The target, an addiction module toxin of the RelE/StbE family from an uncultured archaeon, poses a mixed chemical problem. The site runs across a strand and helices, where greasy side chains lie among acids, bases and amides. A binder has to cover the nonpolar patches without stranding the polar groups beside them, which give up water on binding and need new partners.

The target's sequence is: MEYQIIWSIKAADQMRSFDRSVAKRIHEKVDQLYQNPERFVEKLVRYPYYRLRVGDYRVILDIKHESVRILILKVGHRSKIYER

The starting binder is a nanobody with this sequence: EVQLVESGGGLVQAGGSLRLFCAASGFTISGNAMAWLRQAPGKRREWVALIIAGVYTLYADSVKDRFTISRDNAKNTVSLQMNSLKPEDTAIYFCARGGSLFASLWGQGTQVTVSS

Modelled complex:
Amino acid sequence: MEYQIIWSIKAADQMRSFDRSVAKRIHEKVDQLYQNPERFVEKLVRYPYYRLRVGDYRVILDIKHESVRILILKVGHRSKIYER
Amino acid sequence: EVQLVESGGGLVQAGGSLRLFCAASGFTISGNAMAWLRQAPGKRREWVALIIAGVYTLYADSVKDRFTISRDNAKNTVSLQMNSLKPEDTAIYFCARGGSLFASLWGQGTQVTVSS
């Protein structure tokens, strides 16, 4: 089953804060989620979202099984990703 | 049916310009990461440019400042403006849904040939 990957404007804007090598690693890892996303993500405790680890960076995402979509909600360094 | 169709390739002299187009059907490009990749004869396919959600773009070092990726949500198309073309830019150019070599959907490609 192949998921369509949809980026939020917020997550796309956050990619601007990373240098080229980090941004490349992040979008490559995100692309791999289109098949079997559960192989790569961790369900967050106490939140209805998932996390993809990319070195010291994290991608927060939602998996919509009914519409077969993955929503990329935000991306950032592990030390900052949980701040509001 | 979900597909991507590239156009705009051709023969151009070094130093010239060319604009490639990619028409998407069966899905909307607006929230997707979209990319251009290329493959020269005898070489591996390489990533060229990426656009995410119309706000984030990234370019390979070899094309930075010469190529511009853009999109038109109303026409559901992605474009690649190629300026200051060099013979080493000669390749088949592919549009892809996804930002990398792991893209989920590819077009058939359009040939770009840059003569010296």
């Amino acid at each position: 089953m192949e998921y369509q990957i949809i980026w939020s404007i917020k997550a796309a804007d956050q990619m601007r804060s990373f240098d080229r090598s980090v941004a490349k690693r992040i979008h490559e890892k995100v692309d791999q989620l289109y098949q079997n996303p559960e192989r790569f993500v961790e369900k967050l405790v106490r939140y209805p979202y998932y996390r993809l680890r990319v070195g010291d960076y994290r991608v927060i995402l939602d998996i919509k099984h009914e519409s077969v979509r993955i929503l990329i909600l935000k991306v950032g360094h592990r030390s900052k990703i949980y701040e509001r | 049916e979900v597909q991507l169709v590239e156009s705009g390739g051709g023969l151009v002299q070094a130093g010239g310009s060319l604009r490639l187009f990619c028409a998407a059907s069966g899905f909307t490009i607006s929230g997707n990461a979209m990319a251009w990749l290329r493959q020269a004869p005898g070489k591996r396919r390489e990533w060229v440019a990426l656009i995410i959600a119309g706000v984030y773009t990234l370019y390979a070092d070899s094309v930075k400042d010469r190529f511009t990726i853009s999109r038109d949500n109303a026409k559901n198309t992605v474009s690649l403006q190629m300026n200051s073309l060099k013979p080493e830019d000669t390749a088949i150019y592919f549009c892809a849904r996804g930002g990398s070599l792991f893209a989920s959907l590819w077009g058939q490609g359009t040939q770009v040939t840059v003569s010296s």

Residues are numbered sequentially along each chain, not by an antibody scheme. Every structure here is predicted, and every effect on binding is judged from those models rather than measured.

At the start, the binder's CDR1 loop meets the target's strand at Gln4 and Trp7, CDR2 lies along the stretch from Ala12 to His27, and CDR3 covers His27 to Tyr34. Each design is compared with the reference, the best design up to that point, beginning with the starting nanobody.

## Design 1: G99S

Binder Gly99, in CDR3, hydrogen-bonds through its backbone to the target's His27 and Asp31. With G99S, predicted affinity rises, and this design becomes the reference. Serine keeps the backbone bond to Asp31, rests against His27, and adds side-chain hydrogen bonds to both residues, including the His27 backbone. A small hydroxyl probably suits this spot because it reaches polar partners while needing little room.

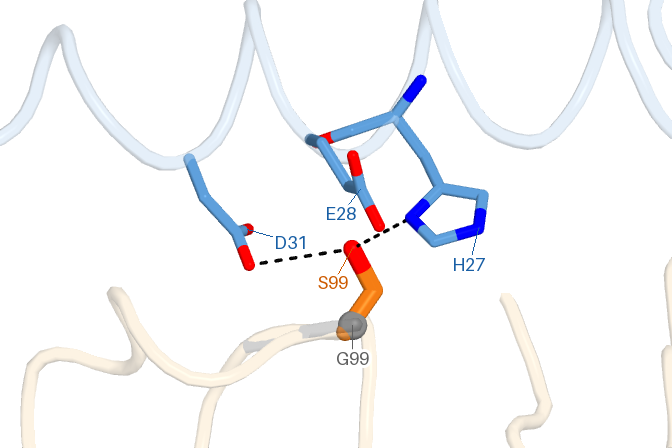
G99S beside target His27, Glu28 and Asp31, with the old side chain gray, the new one orange and target residues blue. Each close-up shows one of several predicted models, with close polar atoms joined by dashes; a bond that most other predictions lack is treated as absent in the text.

## Design 2: L58Y and S100N

In CDR2, Leu58 lies against target Arg20; in CDR3, Ser100 touches target Glu28 and hydrogen-bonds to Asp31. Replacing both sends predicted affinity sharply down, and the model no longer places the binder reliably. Both new side chains are larger, so crowding is plausible, but the pair does not reveal which is responsible.

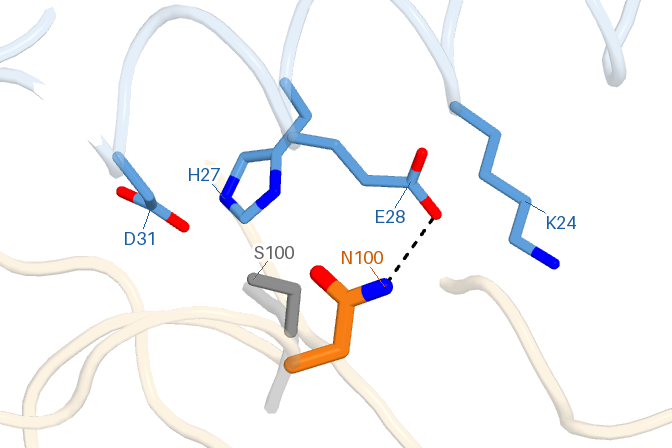
S100N with target Lys24, His27, Glu28 and Asp31.

## Design 3: N32I and Y59P

In the reference, Asn32 of CDR1 only grazes target Gln4, Ile5 and Ile6, while Tyr59 of CDR2 offers a backbone hydrogen bond to Arg20. Predicted affinity falls steeply. Yet Ile32 sits against Gln4, Pro59 keeps the backbone bond, and binder Trp47 gains contact with target Lys24. These contacts do not explain the loss; proline may strain the binder's backbone, or isoleucine may fit poorly beside a polar amide.

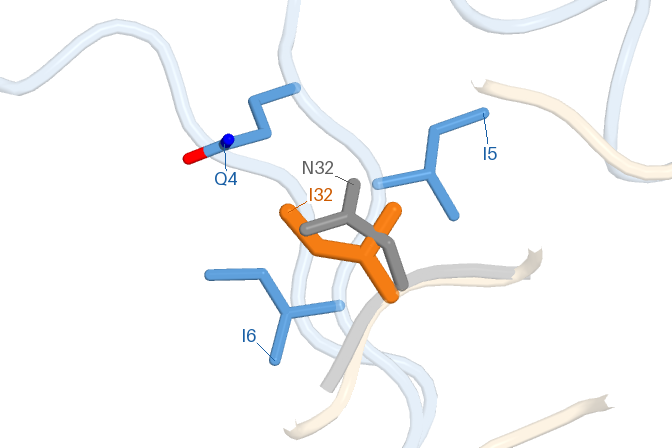
N32I with target Gln4, Ile5 and Ile6.

## Design 4: V55Q and R97Y

Val55 in CDR2 contacts target Ala12, and Arg97, at the base of CDR3, just brushes Gln4. The result is a large fall in predicted affinity, with no dependable binding position. One mutation puts a polar amide against a methyl group and the other removes a charge, so either could be at fault.

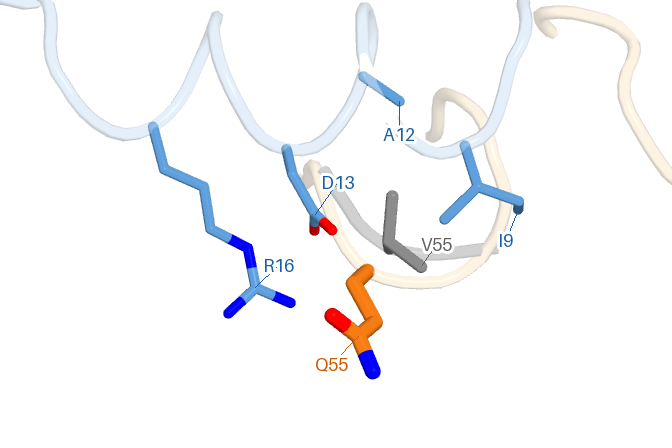
V55Q laid onto the reference's pose, with target Ile9, Ala12, Asp13 and Arg16.

## Design 5: F27Y

This mutation adds a hydroxyl to Phe27 of CDR1, which has only marginal contact with target Gln4. Predicted affinity falls. Tyrosine is just as peripheral, so the interface offers no clear reason. Phenylalanine here often tucks into the nanobody and supports CDR1, a job that a more polar ring may do less well.

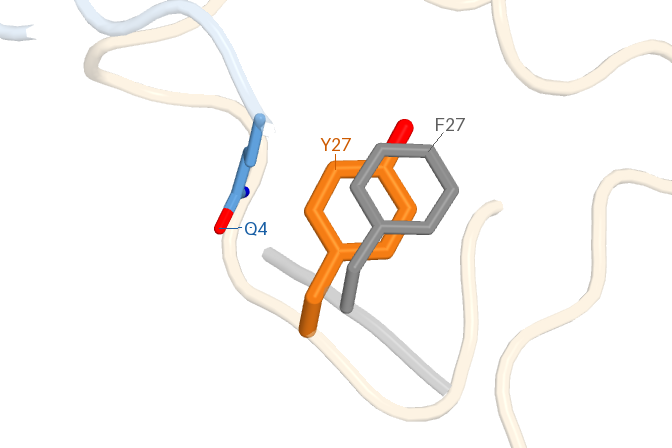
F27Y with target Gln4.

## Design 6: G31H and L58E

Gly31 of CDR1 makes a backbone-to-backbone hydrogen bond with target Trp7, and Leu58 lies against Arg20. Together the mutations raise predicted affinity, and both pass into the new reference.

His31 keeps the backbone pairing, covers target Ile6 and Ile9, and adds a side-chain hydrogen bond to the Trp7 backbone. Glu58 forms a salt bridge with Arg20 and a hydrogen bond to target His27. Elsewhere, binder Tyr56 gains contact with Ala23, while Ser100 loses Glu28. A ring over exposed isoleucines and an acid beside an arginine are both sensible matches, and neither can take the credit alone.

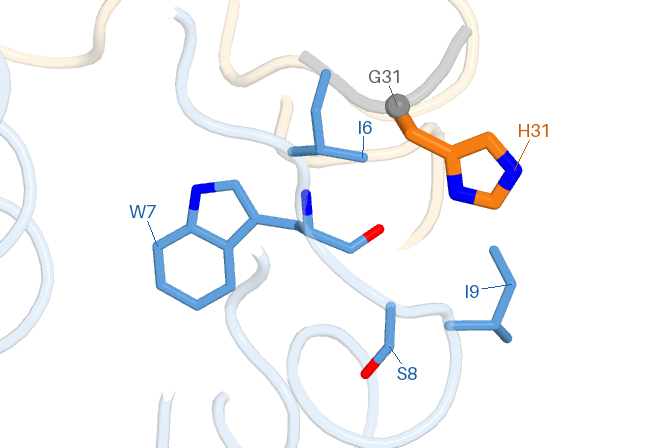
G31H with target Ile6, Trp7, Ser8 and Ile9.

## Design 7: F102N

Phe102 of CDR3 leans on the target's Gln32. Swapping it for asparagine leaves predicted affinity about level, and the reference stays. Asn102 makes only glancing contact with target Asp31 and Tyr34, which suggests that the ring's contact with Gln32 contributes little.

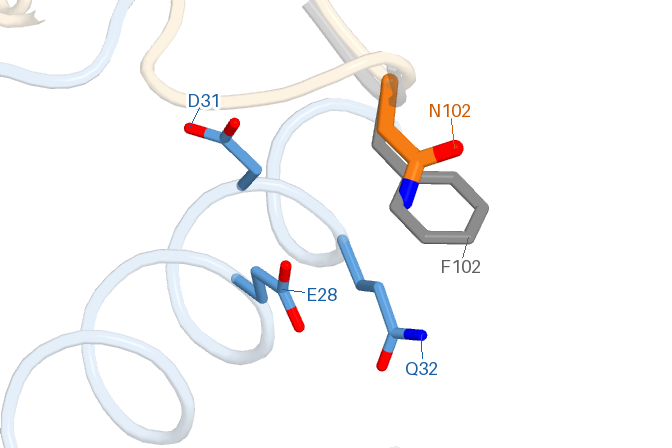
F102N with target Glu28, Asp31 and Gln32.

## Design 8: F27E and H31N

Binder Phe27 sits at the fringe of target Gln4, while His31 covers Ile6 and Ile9 and bonds to the Trp7 backbone. Predicted affinity drops a long way.

Glu27 only skims target Gln4 and Arg69. Asn31 retains Ile6 and the backbone pairing, but loses Ile9 and the side-chain hydrogen bond. Binder Asn32 gains hydrogen bonds to Gln4 and the Ile5 backbone, and Ile52 gains Ala12, but Val55 loses Ile9 and Asp13, and Phe102 loses target Gln32. The binder seems to shift, with new polar bonds failing to repay lost packing, though either mutation could drive this.

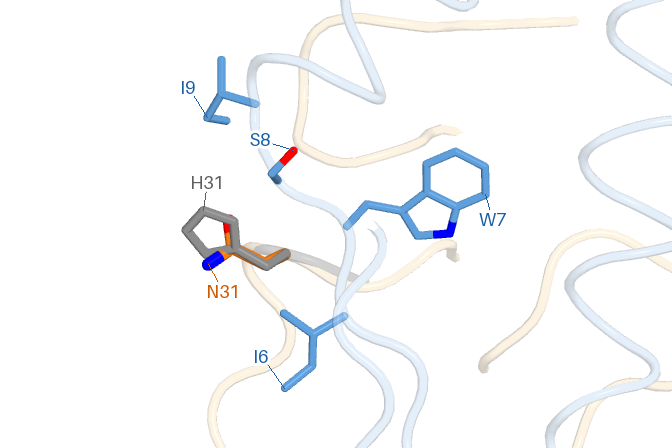
H31N with target Ile6, Trp7, Ser8 and Ile9.

## Design 9: V55Q

In the current reference, binder Val55 nestles among target Ile9, Ala12 and Asp13. Glutamine on its own causes a steep fall in predicted affinity. It finds no lasting partner, the salt bridges from binder Glu58 and Asp61 to Arg20 disappear, and Phe102 leaves target Gln32. A compact nonpolar side chain here probably seats CDR2, so a longer polar one disturbs even distant contacts.

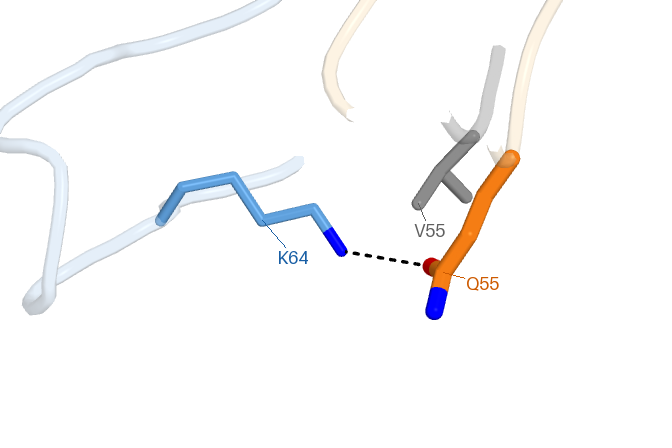
V55Q with the reference binder laid onto the new pose, and target Lys64 drawn.

## Design 10: H31Y and F102N

Binder His31 spans target Ile6 and Ile9 and bonds to the Trp7 backbone; Phe102 touches target Gln32. Predicted affinity holds roughly steady, so neither mutation is kept. Tyr31 preserves both isoleucine contacts and the backbone pairing without histidine's extra hydrogen bond, and Asn102 makes a backbone bond to Tyr34. Since F102N alone is neutral, the likely lesson is that a ring at position 31 matters more than that extra bond.

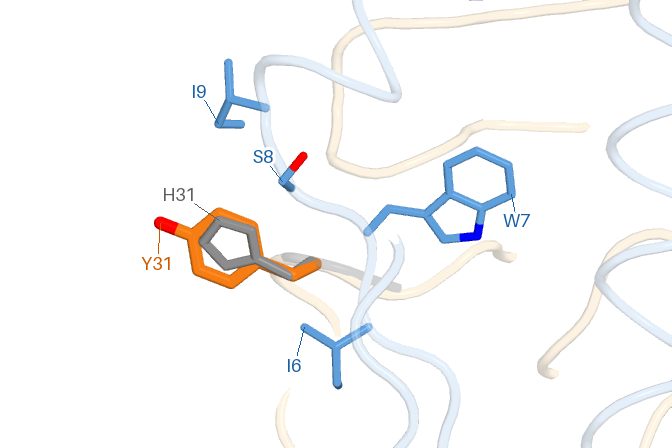
H31Y with target Ile6, Trp7, Ser8 and Ile9.

## Design 11: R97H

Binder Arg97, which scarcely reaches target Gln4, becomes a shorter and mostly uncharged histidine. Predicted affinity plunges, and the model cannot settle on a complex. So faint a contact cannot explain this. Arginine may instead hold CDR3 in shape or supply a useful charge.

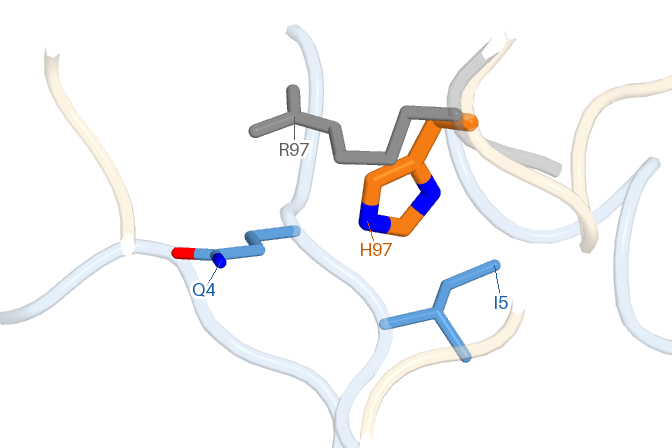
R97H laid onto the reference's pose, with target Gln4 and Ile5.

## Design 12: Y56H

Tyr56 of CDR2 lies across target Met15, Arg16 and Ala23. With histidine in its place, predicted affinity falls. The smaller ring still meets Met15 and Arg16 but not Ala23, and binder Glu58 loses its salt bridge to Arg20. Tyrosine's reach probably fills this surface better and helps keep its neighbor in position.

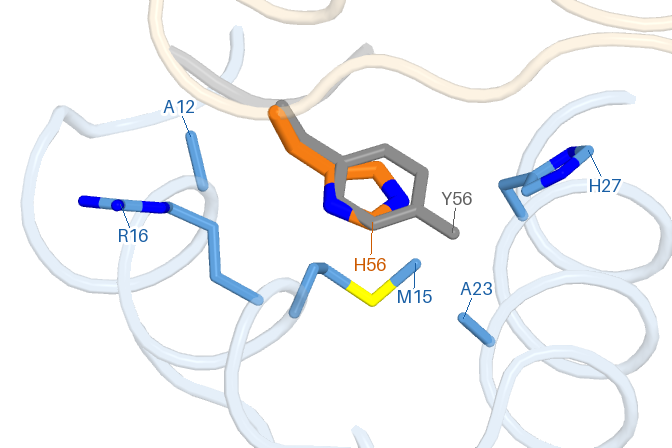
Y56H with target Ala12, Met15, Arg16, Ala23 and His27.

## Design 13: Y59L and R97M

Binder Tyr59 bonds to target Arg20 through its backbone, and Arg97 lies at the edge of Gln4. A large fall in predicted affinity follows, leaving the binder's placement uncertain. Methionine offers much of arginine's length without its charge. Losing Arg97 could be enough, given R97H, but a contribution from Y59L cannot be excluded.

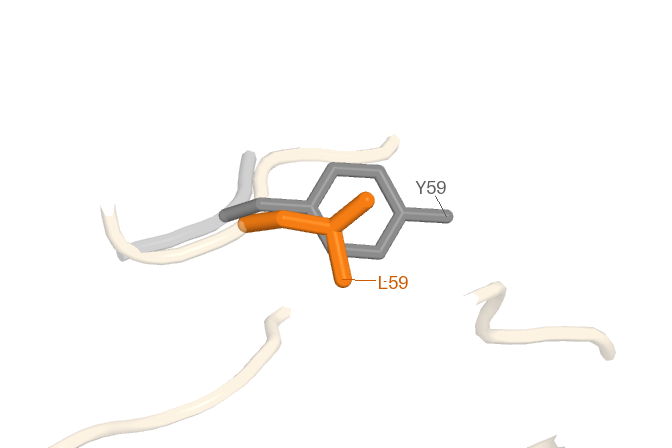
Y59L laid onto the reference's pose, with no target residue close enough to draw.

## Design 14: R97S

Here a small serine replaces binder Arg97 and its light contact with target Gln4. Predicted affinity again falls heavily, and no credible complex emerges. With both a ring and a small polar group failing alone, excess bulk is an unlikely cause. Something particular to arginine, perhaps its charge or its bonding within the nanobody, appears to be needed.

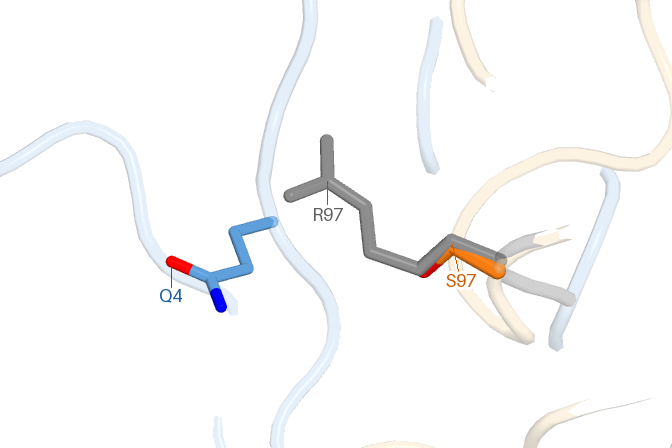
R97S laid onto the reference's pose, with target Gln4.

## Design 15: F27E

Binder Phe27, barely within reach of target Gln4, becomes glutamate with no accompanying mutation. Predicted affinity falls, even though Glu27 hydrogen-bonds to Gln4 and binder Asn32 gains a bond to the Ile5 backbone. As with tyrosine, added polarity may cost CDR1 its support. The fall is smaller than in design 8, suggesting that H31N adds to the damage there.

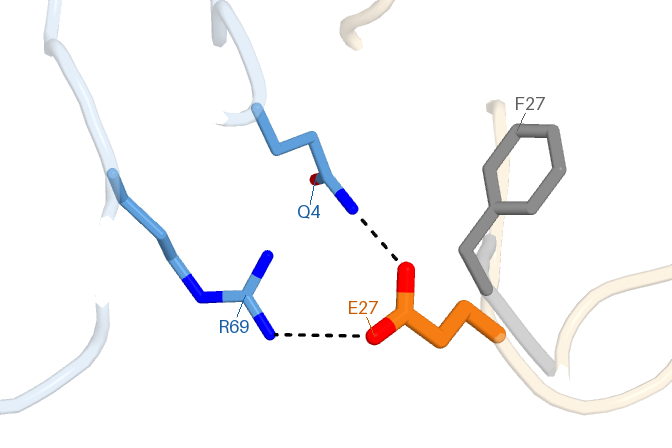
F27E with target Gln4 and Arg69.

## Design 16: N32Q and E58D

Binder Asn32 lightly touches target Gln4, Ile5 and Ile6, while Glu58 pairs with Arg20 and hydrogen-bonds to His27. Lengthening the amide and shortening the acid raises predicted affinity, making this the reference. Binder Gln32 now hydrogen-bonds to target Gln4. Asp58 gives up His27 but keeps the salt bridge and lies snugly against Arg20. Each group may sit at a better distance from its partner, although their separate effects are unknown.

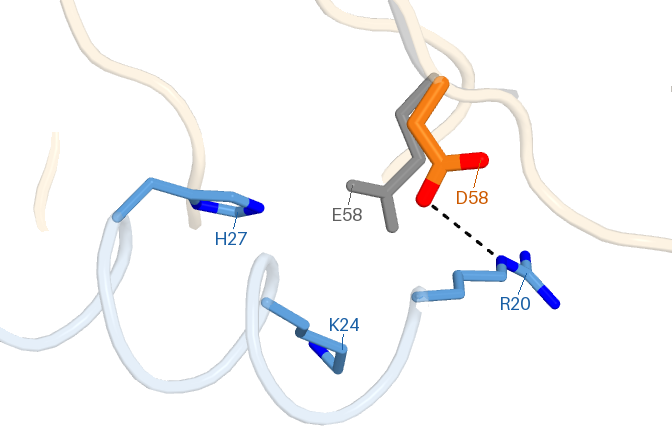
E58D with target Arg20, Lys24 and His27.

## Design 17: D58Y and R97Y

Binder Asp58 is salt-bridged to target Arg20, and Arg97 hardly meets Gln4. Turning both into tyrosine lowers predicted affinity drastically, and the model finds no trustworthy arrangement. Removing the acid forfeits the salt bridge, but every replacement of Arg97 accompanies a similar collapse, so the cost of D58Y itself remains unclear.

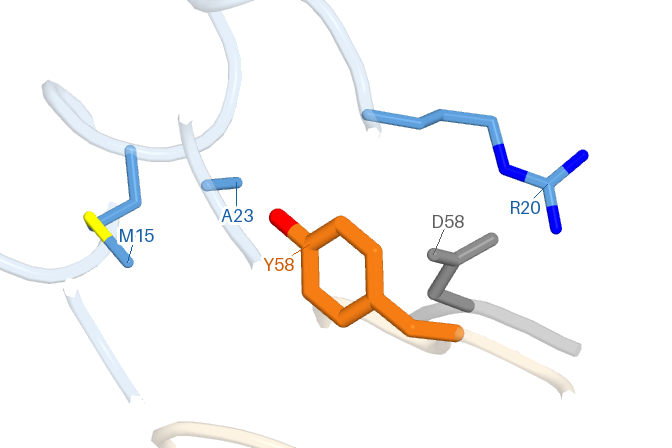
D58Y with target Met15, Arg20 and Ala23.

## What this target asks of a binder

The best design overall is design 16, which carries G31H, N32Q, L58D and G99S. Its predicted affinity is far above that of the start, and its interface is modelled with confidence.

Its sequence is: EVQLVESGGGLVQAGGSLRLFCAASGFTISHQAMAWLRQAPGKRREWVALIIAGVYTDYADSVKDRFTISRDNAKNTVSLQMNSLKPEDTAIYFCARGSSLFASLWGQGTQVTVSS

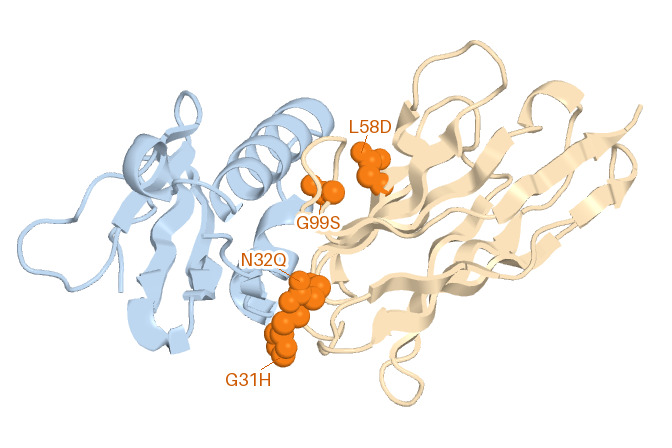
The final complex, with the target pale blue, the binder pale orange and side chains that differ from the start as orange spheres.

Along the target's strand, the predictions favor a ring at binder position 31, histidine or tyrosine, covering Ile6 and Ile9 while the backbone pairs with Trp7. Glutamine at 32 reaches target Gln4, though its benefit is seen only alongside Asp58.

In CDR2, they favor compact, nonpolar Val55 against target Ile9, Ala12 and Asp13, and the long ring of Tyr56 across Met15, Arg16 and Ala23. An acid at 58 joins framework Asp61 in pairing with Arg20. Binder Leu50 and Ile52, both untested, cover target His27, with Ile52 also meeting Trp7. In CDR3, small hydroxyls fit: Ser99 bonds to target His27 and Asp31, and Ser100 to Asp31. Position 102 tolerates asparagine as well as phenylalanine.

The predictions argue against glutamine at 55, histidine at 56, more polar residues at 27 and any tested replacement of Arg97. Changes at 59 and 100, and tyrosine at 58, are suspect but appear only in pairs. Above all, the models favor keeping Phe27 and Arg97, which hardly touch the target yet are costly to replace.